User: What is the target, and where does the binder sit on it?

Advisor: It is an IrrE N-terminal-like domain-containing protein from Tissierellia, possibly just one domain of it. The site is mostly helical, with strand and loop residues alongside.

User: The target sequence is: MENIKINRIIKTIYKKYGTNPFEICKEKDILLQFIDMPFTLKGYTTTKYRTKIIFLNSKNTEFENEFTCLHELGHIFLKHQDNILFNQTCTLHNNIKEETEANFFATSMILKNMIYPHLLN

The starting binder, a nanobody, is: QVQLVESGGGLVQPGGSLRLSCAASGFTFSNYNMYWVRQAPGKGPEWLSHMYGGSDQKKYTDSVKGRFTISRDNAKNTLYLQMNSLKPDDTAVYYCVARKLFLPGLYYWGQGTQVTVSS

Computed backbone of the complex, before any changes:
Amino acid sequence: MENIKINRIIKTIYKKYGTNPFEICKEKDILLQFIDMPFTLKGYTTTKYRTKIIFLNSKNTEFENEFTCLHELGHIFLKHQDNILFNQTCTLHNNIKEETEANFFATSMILKNMIYPHLLN
Amino acid sequence: QVQLVESGGGLVQPGGSLRLSCAASGFTFSNYNMYWVRQAPGKGPEWLSHMYGGSDQKKYTDSVKGRFTISRDNAKNTLYLQMNSLKPDDTAVYYCVARKLFLPGLYYWGQGTQVTVSS
């Protein structure tokens, strides 16, 4: 997906739901679960019974959970493949484009939060 | 300006209960991760419990699990700590702490409220 299209999606999500990944999960009926994983794995998304579930590693720092949740939301909103493990220390070669797009989504949402602090206060 | 004002501390007998409140102002409460931290005399700070901004998830340290309950009321911009089955070891100054989403390392602290558990 080209960056211009991704930016349109980001703008739409930001204007409708804001930048808080946990609030976005509530508004979109996406389940959020904290489970133990090997420390190098940060999270992943799956679908069960038509419900999206984001799993975050219970060992993550609070910032890592904030970033990883946005990264996984990027996969969901950009209609990427499910069940791809997010690992900050390793790159999954088969999905480099999708991981790059999800990171772009996450970093862009964080920048929106930082640039417009009076809207989000 | 971020402002955090704790209240509800006091003297209580072992086995008793207290409810702490933290009134928050100067920010959108749901965009901040909120914490309860205590510091007993001569000891370092102990991070007891927190809630992510926007999540109903609650986390507790082992020493207070089952006895303390964190909650937040976003409409009143207020964080709560219900403390049950209090022990003398719970004697400390209790601080309300806030951190804005995505900004690690910048914490805003209240002035604290004293809790004393004694016969």
């Amino acid at each position: 997906m080209e960056n211009i299209k991704i930016n349109r999606i980001i703008k739409t999500i930001y204007k409708k739901y804001g930048t808080n990944p946990f609030e976005i999960c509530k508004e979109k009926d996406i389940l959020l679960q904290f489970i133990d994983m090997p420390f190098t794995l940060k999270g992943y998304t799956t679908t069960k019974y038509r419900t999206k579930i984001i799993f975050l590693n219970s060992k993550n720092t609070e910032f890592e959970n904030e970033f990883t949740c946005l990264h996984e939301l990027g996969h969901i909103f950009l209609k990427h493949q499910d069940n791809i493990l997010f690992n900050q220390t390793c790159t999954l070669h088969n999905n480099i484009k999708e991981e790059t797009e999800a990171n772009f989504f996450a970093t862009s949402m964080i920048l929106k939060n930082m640039i417009y602090p009076h809207l989000l206060n | 300006q971020v402002q955090l004002v704790e209240s509800g501390g006091g003297l209580v007998q072992p086995g008793g209960s207290l409810r702490l409140s933290c009134a928050a102002s100067g920010f959108t409460f749901s965009n901040y991760n909120m914490y309860w931290v205590r510091q007993a005399p001569g000891k370092g700070p102990e991070w007891l419990s927190h809630m992510y901004g926007g999540s109903d998830q609650k986390k507790y340290t082992d020493s207070v699990k089952g006895r303390f309950t964190i909650s937040r009321d976003n409409a009143k911009n207020t964080l709560y700590l219900q403390m049950n089955s209090l022990k003398p070891d719970d004697t400390a100054v209790y601080y309300c702490v806030a951190r804005k989403l995505f900004l690690p390392g910048l914490y805003y602290w209240g002035q604290g409220t004293q809790v004393t558990v004694s016969s």

Advisor: I number each chain sequentially, without an antibody scheme. However plausible they seem, all the structures and binding effects here are computed, not measured.

User: I'm worried T28G and Y32V in CDR1, with G54A in CDR2, might wreck binding. Should I be?

Advisor: Yes, binding is predicted to worsen. In the starting design, Thr28 hydrogen-bonds to the backbone of target Leu120 and Asn121, Tyr32 grazes Asn121, and Gly54's backbone bonds to target Lys26. The candidate has no reliable placement. Losing the threonine hydroxyl may matter, but the mutations aren't separated.

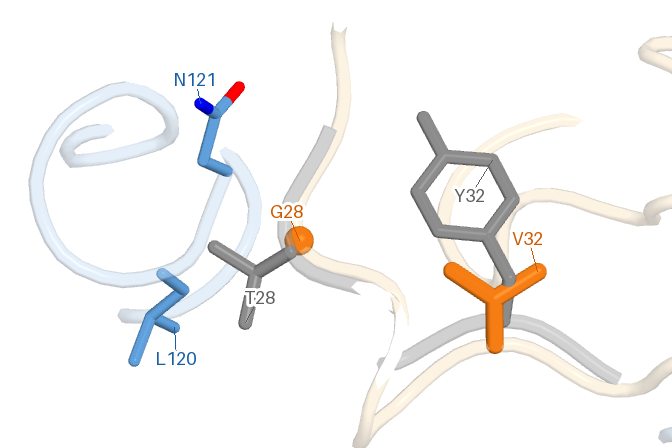
T28G and Y32V overlaid on the earlier pose near target Leu120 and Asn121, with old side chains gray, new ones orange and target residues blue. Throughout, dashed lines are the polar contacts of just the one model drawn; the text goes by what most predictions agree on, which may be fewer bonds.

User: Is a candidate with S55V and Q57Y in CDR2 and F102L in CDR3 likely to gain or lose affinity?

Advisor: It is predicted to gain, and becomes the current lead. Ser55 touches target Phe22, whereas Val55 also reaches Leu32 and Phe34, a nonpolar patch that plausibly suits valine. Tyr57 takes over glutamine's contact with Phe34. Leu102 keeps phenylalanine's contacts with target Pro21, Glu66, Leu70, Ile110 and Asn113, and adds Thr19. This candidate alone can't apportion the credit.

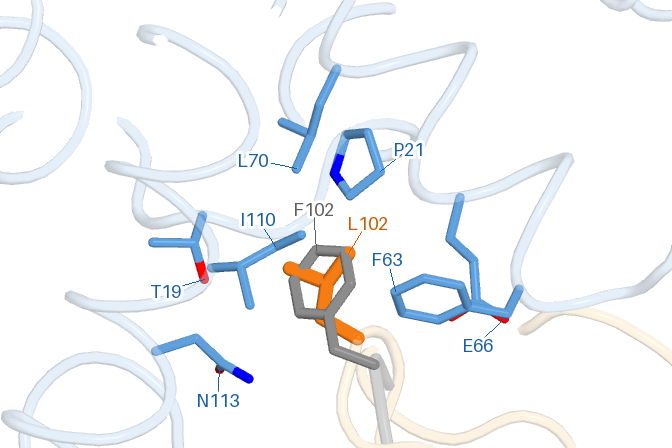
F102L among target Thr19, Pro21, Glu66, Leu70, Ile110 and Asn113.

User: Briefly, how do Y52H and G54H in CDR2 change binding?

Advisor: They are predicted to erode it severely. The lead's Tyr52 lies against target Phe22, Asn65 and Glu66, hydrogen-bonding to Asn65 and the Glu62 backbone, while Gly54 only brushes Glu23. The candidate can't be placed with confidence. Histidine may be too short to replace tyrosine, though either mutation could be responsible.

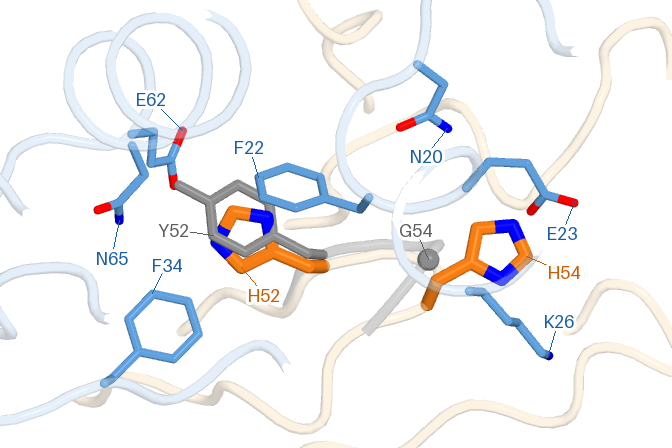
Y52H and G54H near target Phe22, Glu23, Glu62 and Asn65.

User: Which direction does affinity move with R99E in CDR3?

Advisor: Sharply downward, by prediction. Arg99 forms a salt bridge with target Glu66, and with glutamate no dependable binding mode emerges. A negative charge beside target Glu62 and Glu66 probably turns attraction into repulsion.

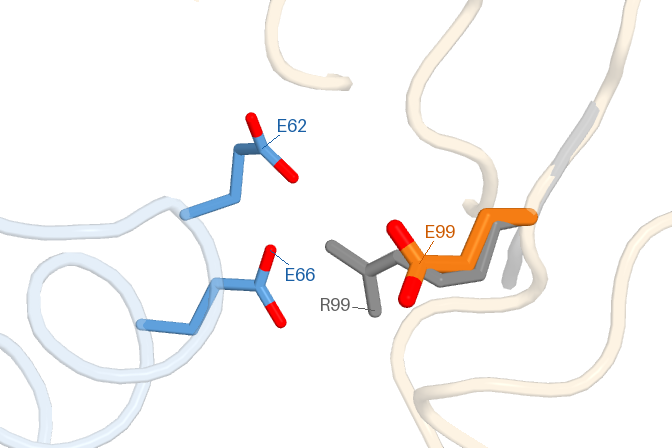
R99E overlaid on the earlier pose beside target Glu62 and Glu66.

User: How would N31R in CDR1, Y52L in CDR2 and L101G in CDR3 change engagement?

Advisor: They greatly weaken predicted engagement. Asn31 hydrogen-bonds to target Asn20 and the Leu120 backbone, and Leu101 rests on target Phe22 and Glu66. Leucine lacks Tyr52's ring and hydroxyl, and glycine removes Leu101's side chain entirely. The candidate's placement is uncertain, and no single mutation can be blamed.

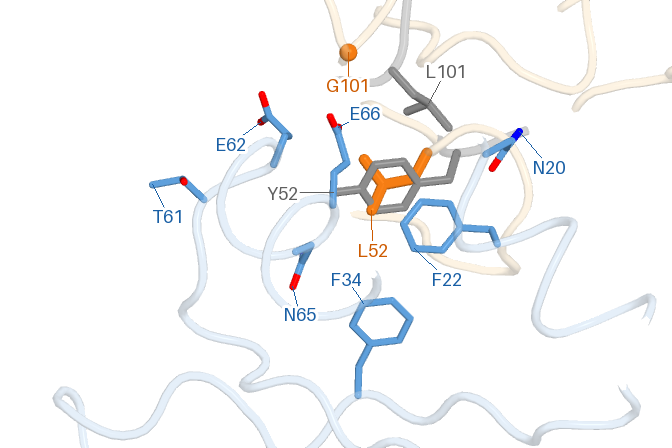
Y52L and L101G overlaid on the earlier pose near target Phe22, Glu62, Asn65 and Glu66.

User: Should I worry about G53T in CDR2 with R99Y?

Advisor: Yes, binding is predicted to be far worse. Gly53 just skims target Glu23, and Arg99 pairs with Glu66. The candidate finds no convincing position on the target. Tyrosine can't form that salt bridge, a plausible cause, although the added bulk at 53 may contribute.

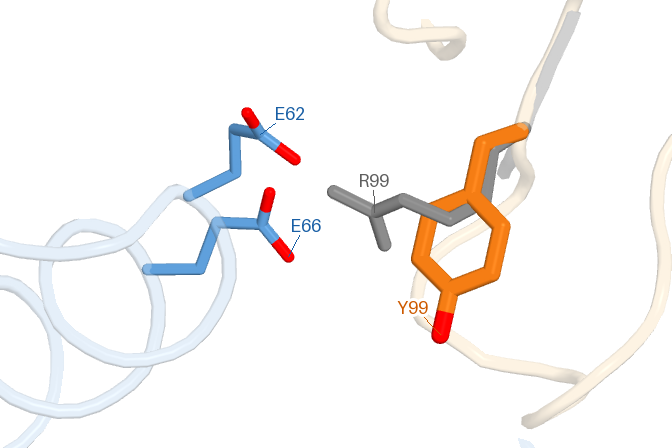
R99Y overlaid on the earlier pose beside target Glu62 and Glu66.

User: Would L102F alone, restoring the original CDR3 residue, gain or lose affinity?

Advisor: It is expected to lose affinity. Phenylalanine keeps most of leucine's contacts but misses target Thr19. Binder Asn31 loses its bond to Asn20, and Tyr52 its bond to the Glu62 backbone, although new bonds form elsewhere. Leucine seems to fit this largely hydrophobic pocket better, and the lead keeps it.

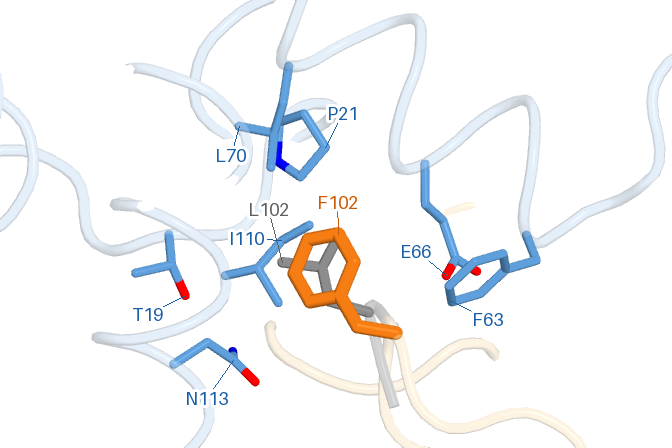
L102F among target Thr19, Pro21, Glu66, Leu70, Ile110 and Asn113.

User: What do H50R, G53R and Y57I in CDR2 do to binding?

Advisor: They erode predicted binding badly. In the lead, His50 touches target Glu62, Gly53 lies by Glu23, and Tyr57 leans on Phe34. Arginines near glutamates sound attractive, yet the candidate has no trustworthy placement. Crowding or loss of the aromatic ring could explain that.

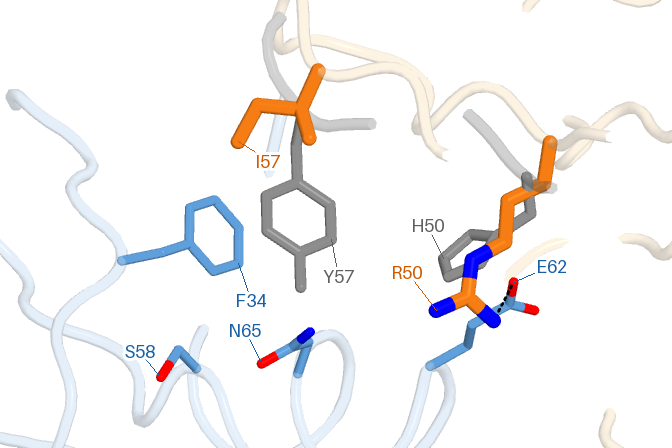
Y57I and H50R near target Phe34, Ser58, Glu62 and Asn65.

User: Which way does affinity go with Y57N alone, in CDR2?

Advisor: Steeply downward in the prediction. Tyr57 rests against target Phe34, while the asparagine candidate can't be positioned reliably. The starting glutamine also reaches Phe34, so asparagine's shorter reach may matter as much as its polarity.

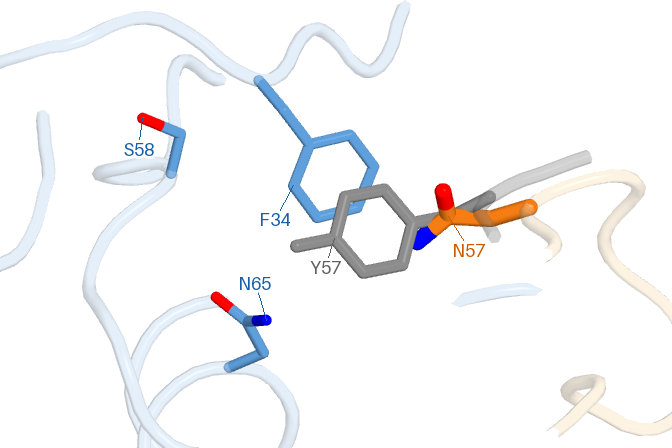
Y57N near target Phe34, Ser58 and Asn65.

User: How would S30T in CDR1 and K59R in CDR2 change engagement?

Advisor: They strengthen predicted engagement, and this candidate becomes the current lead. Thr30 keeps serine's backbone hydrogen bond to target Asn20, and Arg59 keeps lysine's bond to the target Ser58 backbone. The contacts don't explain the gain or show which conservative mutation provides it.

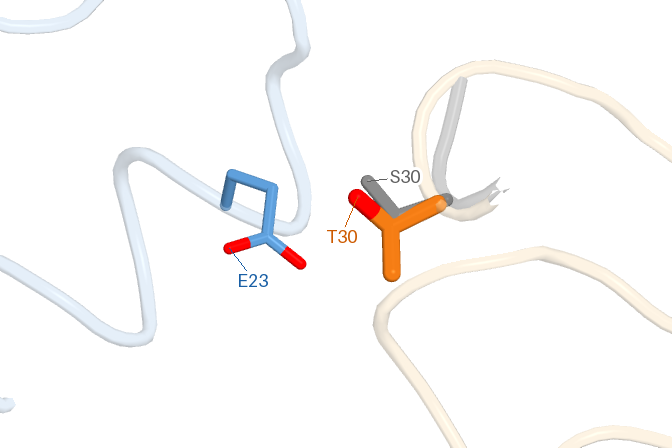
S30T near target Glu23.

User: Could N33S in CDR1, together with V55G and L102F, wreck binding?

Advisor: Yes, a large loss is predicted. Asn33 hydrogen-bonds to target Glu62, which the shorter serine hardly reaches. Gly55 gives up valine's hold on target Phe22, Leu32 and Phe34. Phe102 touches target Pro21 in place of Thr19. L102F is unfavorable alone in the previous lead, and the lost contacts at 33 and 55 probably add to that.

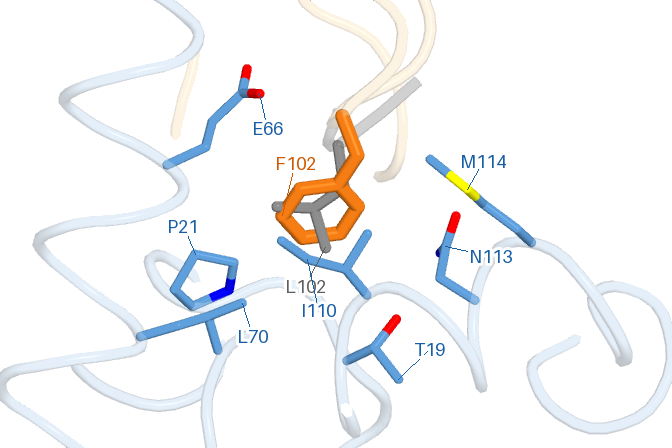
L102F among target Thr19, Pro21, Leu70, Ile110 and Met114.

User: Is affinity likely to rise or fall with G26Q and N31V in CDR1?

Advisor: It is predicted to fall a long way. Gly26 scarcely meets target Asn121, but Asn31 now hydrogen-bonds to Asn20 and the Asn121 backbone. Valine's side chain can make no such bonds, which may be why the candidate lacks a credible placement, though G26Q could contribute.

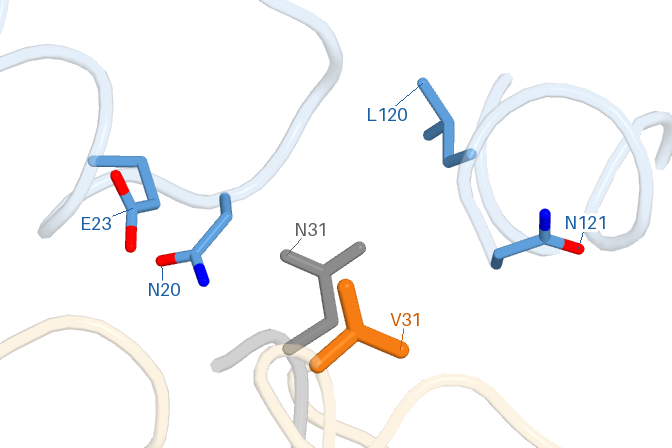
N31V near target Asn20, Glu23, Leu120 and Asn121.

User: Briefly, how does N31S alone in CDR1 change binding?

Advisor: It erodes modelled binding heavily. Serine bonds to the target Leu120 backbone, but loses asparagine's links to Asn20 and Asn121. Binder Arg99 also loses its salt bridge to Glu62, and Lys100 its bond to Asn113. A hydroxyl apparently can't replace an amide that spans separate target loops.

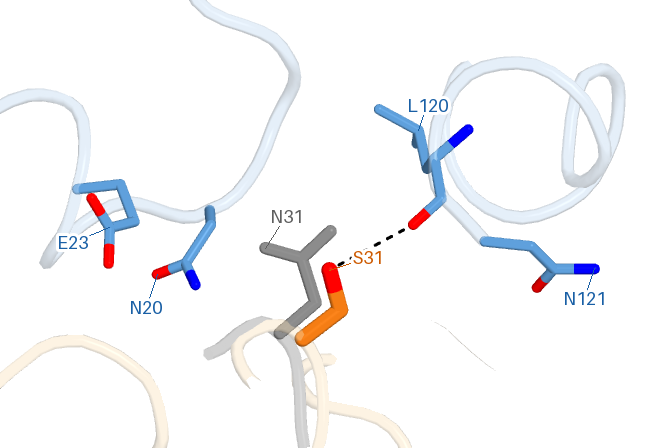
N31S near target Asn20, Glu23, Leu120 and Asn121.

User: Where does affinity move with T28L and N33Q in CDR1, plus V55M in CDR2?

Advisor: Far downward, according to the prediction. Leu28 still touches target Asn121 but loses threonine's hydrogen bonds to it. Gln33 preserves the bond to target Glu62. Met55 keeps target Phe22 and Leu32 but misses Phe34, and binder Arg59 lets go of Ser58. These larger side chains may fit less well, but their separate effects are unknown.

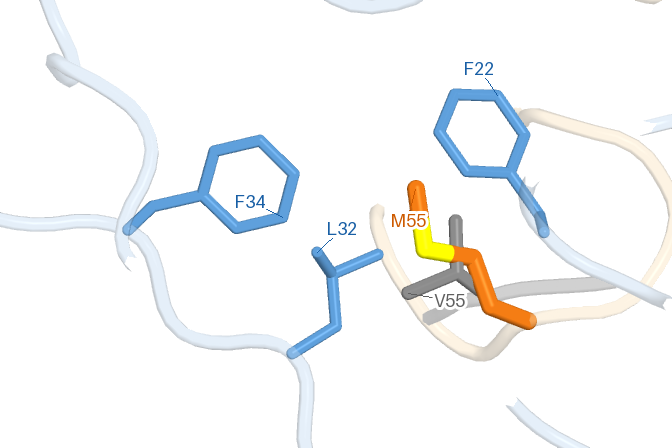
V55M beside target Phe22, Leu32 and Phe34.

User: What would Y52R in CDR2 do to engagement?

Advisor: It is expected to weaken it drastically. Tyr52 lies against target Phe22, Asn65 and Glu66 and bonds to the Glu62 backbone. With arginine, no clear binding mode appears despite the nearby acids. Together with the histidine and leucine candidates, this suggests the position needs tyrosine's ring and hydroxyl.

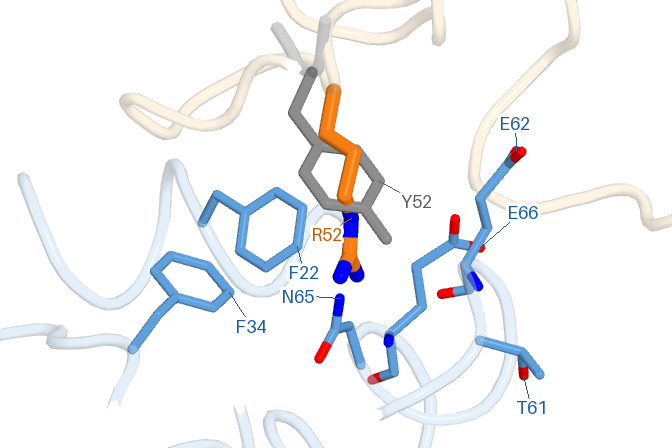
Y52R overlaid on the earlier pose near target Phe22, Glu62, Asn65 and Glu66.

User: Should R99G in CDR3 worry me?

Advisor: Yes, predicted binding worsens greatly. In the current lead, Arg99 forms salt bridges with target Glu62 and Glu66, and the glycine candidate has no reliable placement. Glycine adds no repelling charge, so simply losing arginine appears costly, which also fits the glutamate and tyrosine candidates.

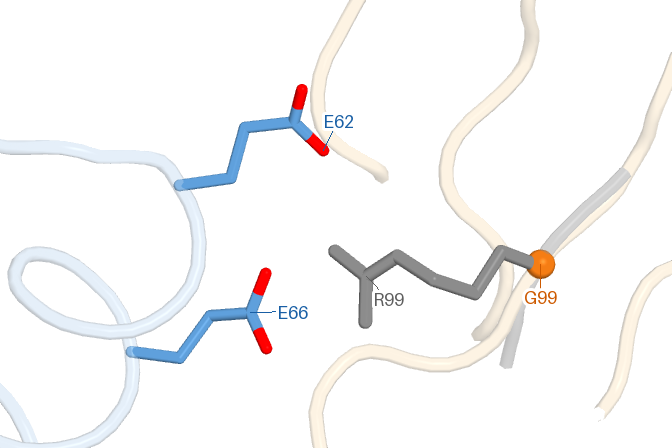
R99G overlaid on the earlier pose beside target Glu62 and Glu66.

User: Is G54L in CDR2 likely to gain or lose affinity?

Advisor: It is predicted to gain, making this the current lead. Gly54 only grazes target Glu23 and Lys26, whereas leucine settles against Phe22 and Glu23. Binder Tyr32 and Lys100 gain hydrogen bonds to the backbone of target Leu119 and His118, respectively. Leucine probably extends the hydrophobic cover over Phe22. The alanine and histidine candidates carry other mutations, so they say little about this position.

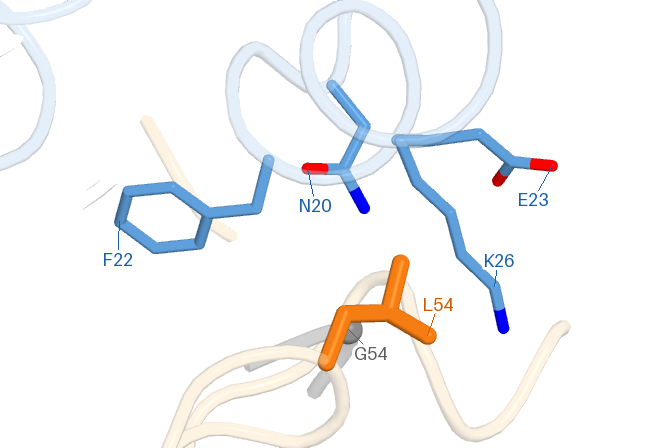
G54L near target Asn20, Phe22, Glu23 and Lys26.

User: In short, how does Y35L in CDR1 change binding?

Advisor: It erodes predicted binding. Tyr35 presses against target Glu62 and hydrogen-bonds to it, while leucine, shorter and without a hydroxyl, hardly makes contact. Binder Thr28 and Asn31 also stop resting on Asn121. A new bond from Tyr57 to target Asn65 apparently doesn't compensate.

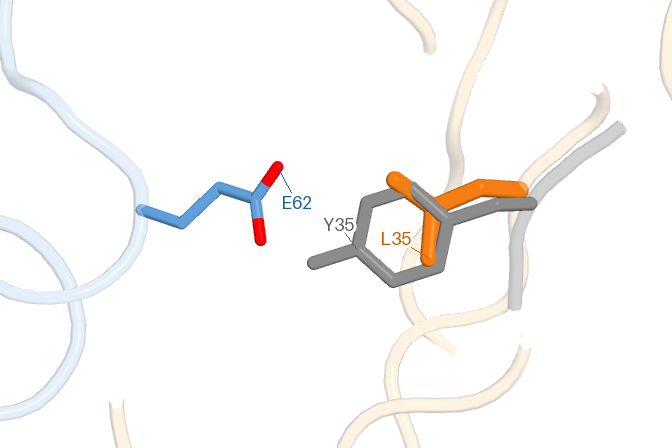
Y35L beside target Glu62.

User: Which design comes out best overall?

Advisor: The one carrying S30T, G54L, S55V, Q57Y, K59R and F102L. It is predicted to bind far better than the start, with a confidently modelled interface.

Its sequence is: QVQLVESGGGLVQPGGSLRLSCAASGFTFTNYNMYWVRQAPGKGPEWLSHMYGLVDYKRYTDSVKGRFTISRDNAKNTLYLQMNSLKPDDTAVYYCVARKLLLPGLYYWGQGTQVTVSS

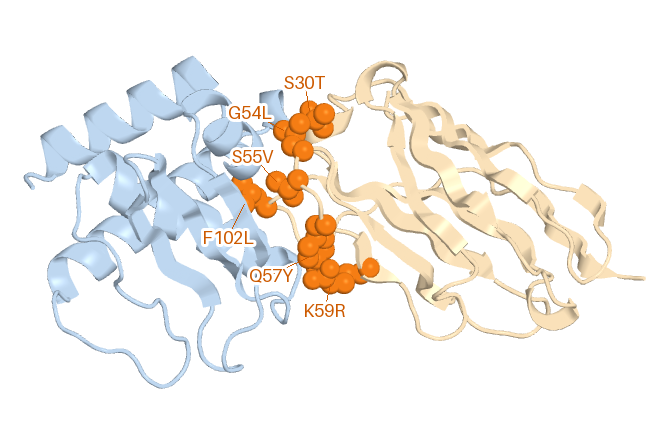
The final complex, with the target pale blue, the binder pale orange and side chains that differ from the start as orange spheres.

User: What does this target want from a binder?

Advisor: The predictions favor positive charge and hydrogen-bond donors facing target Glu62 and Glu66, supplied by binder Arg99, Tyr35 and Tyr52, with Asn33 and His50 alongside. They favor hydrophobic side chains over target Phe22, Leu32 and Phe34, namely Leu54, Val55 and Tyr57, and leucine over phenylalanine at 102, by target Leu70 and Ile110. Binder Asn31's amide links target Asn20 and Asn121. Thr30 and Arg59 are supported only as a pair.

The predictions argue against removing or reversing the charge at 99, replacing the tyrosines at 35 or 52, or shortening the side chains at 31 or 57. They also caution against adding arginine merely because a target glutamate is nearby.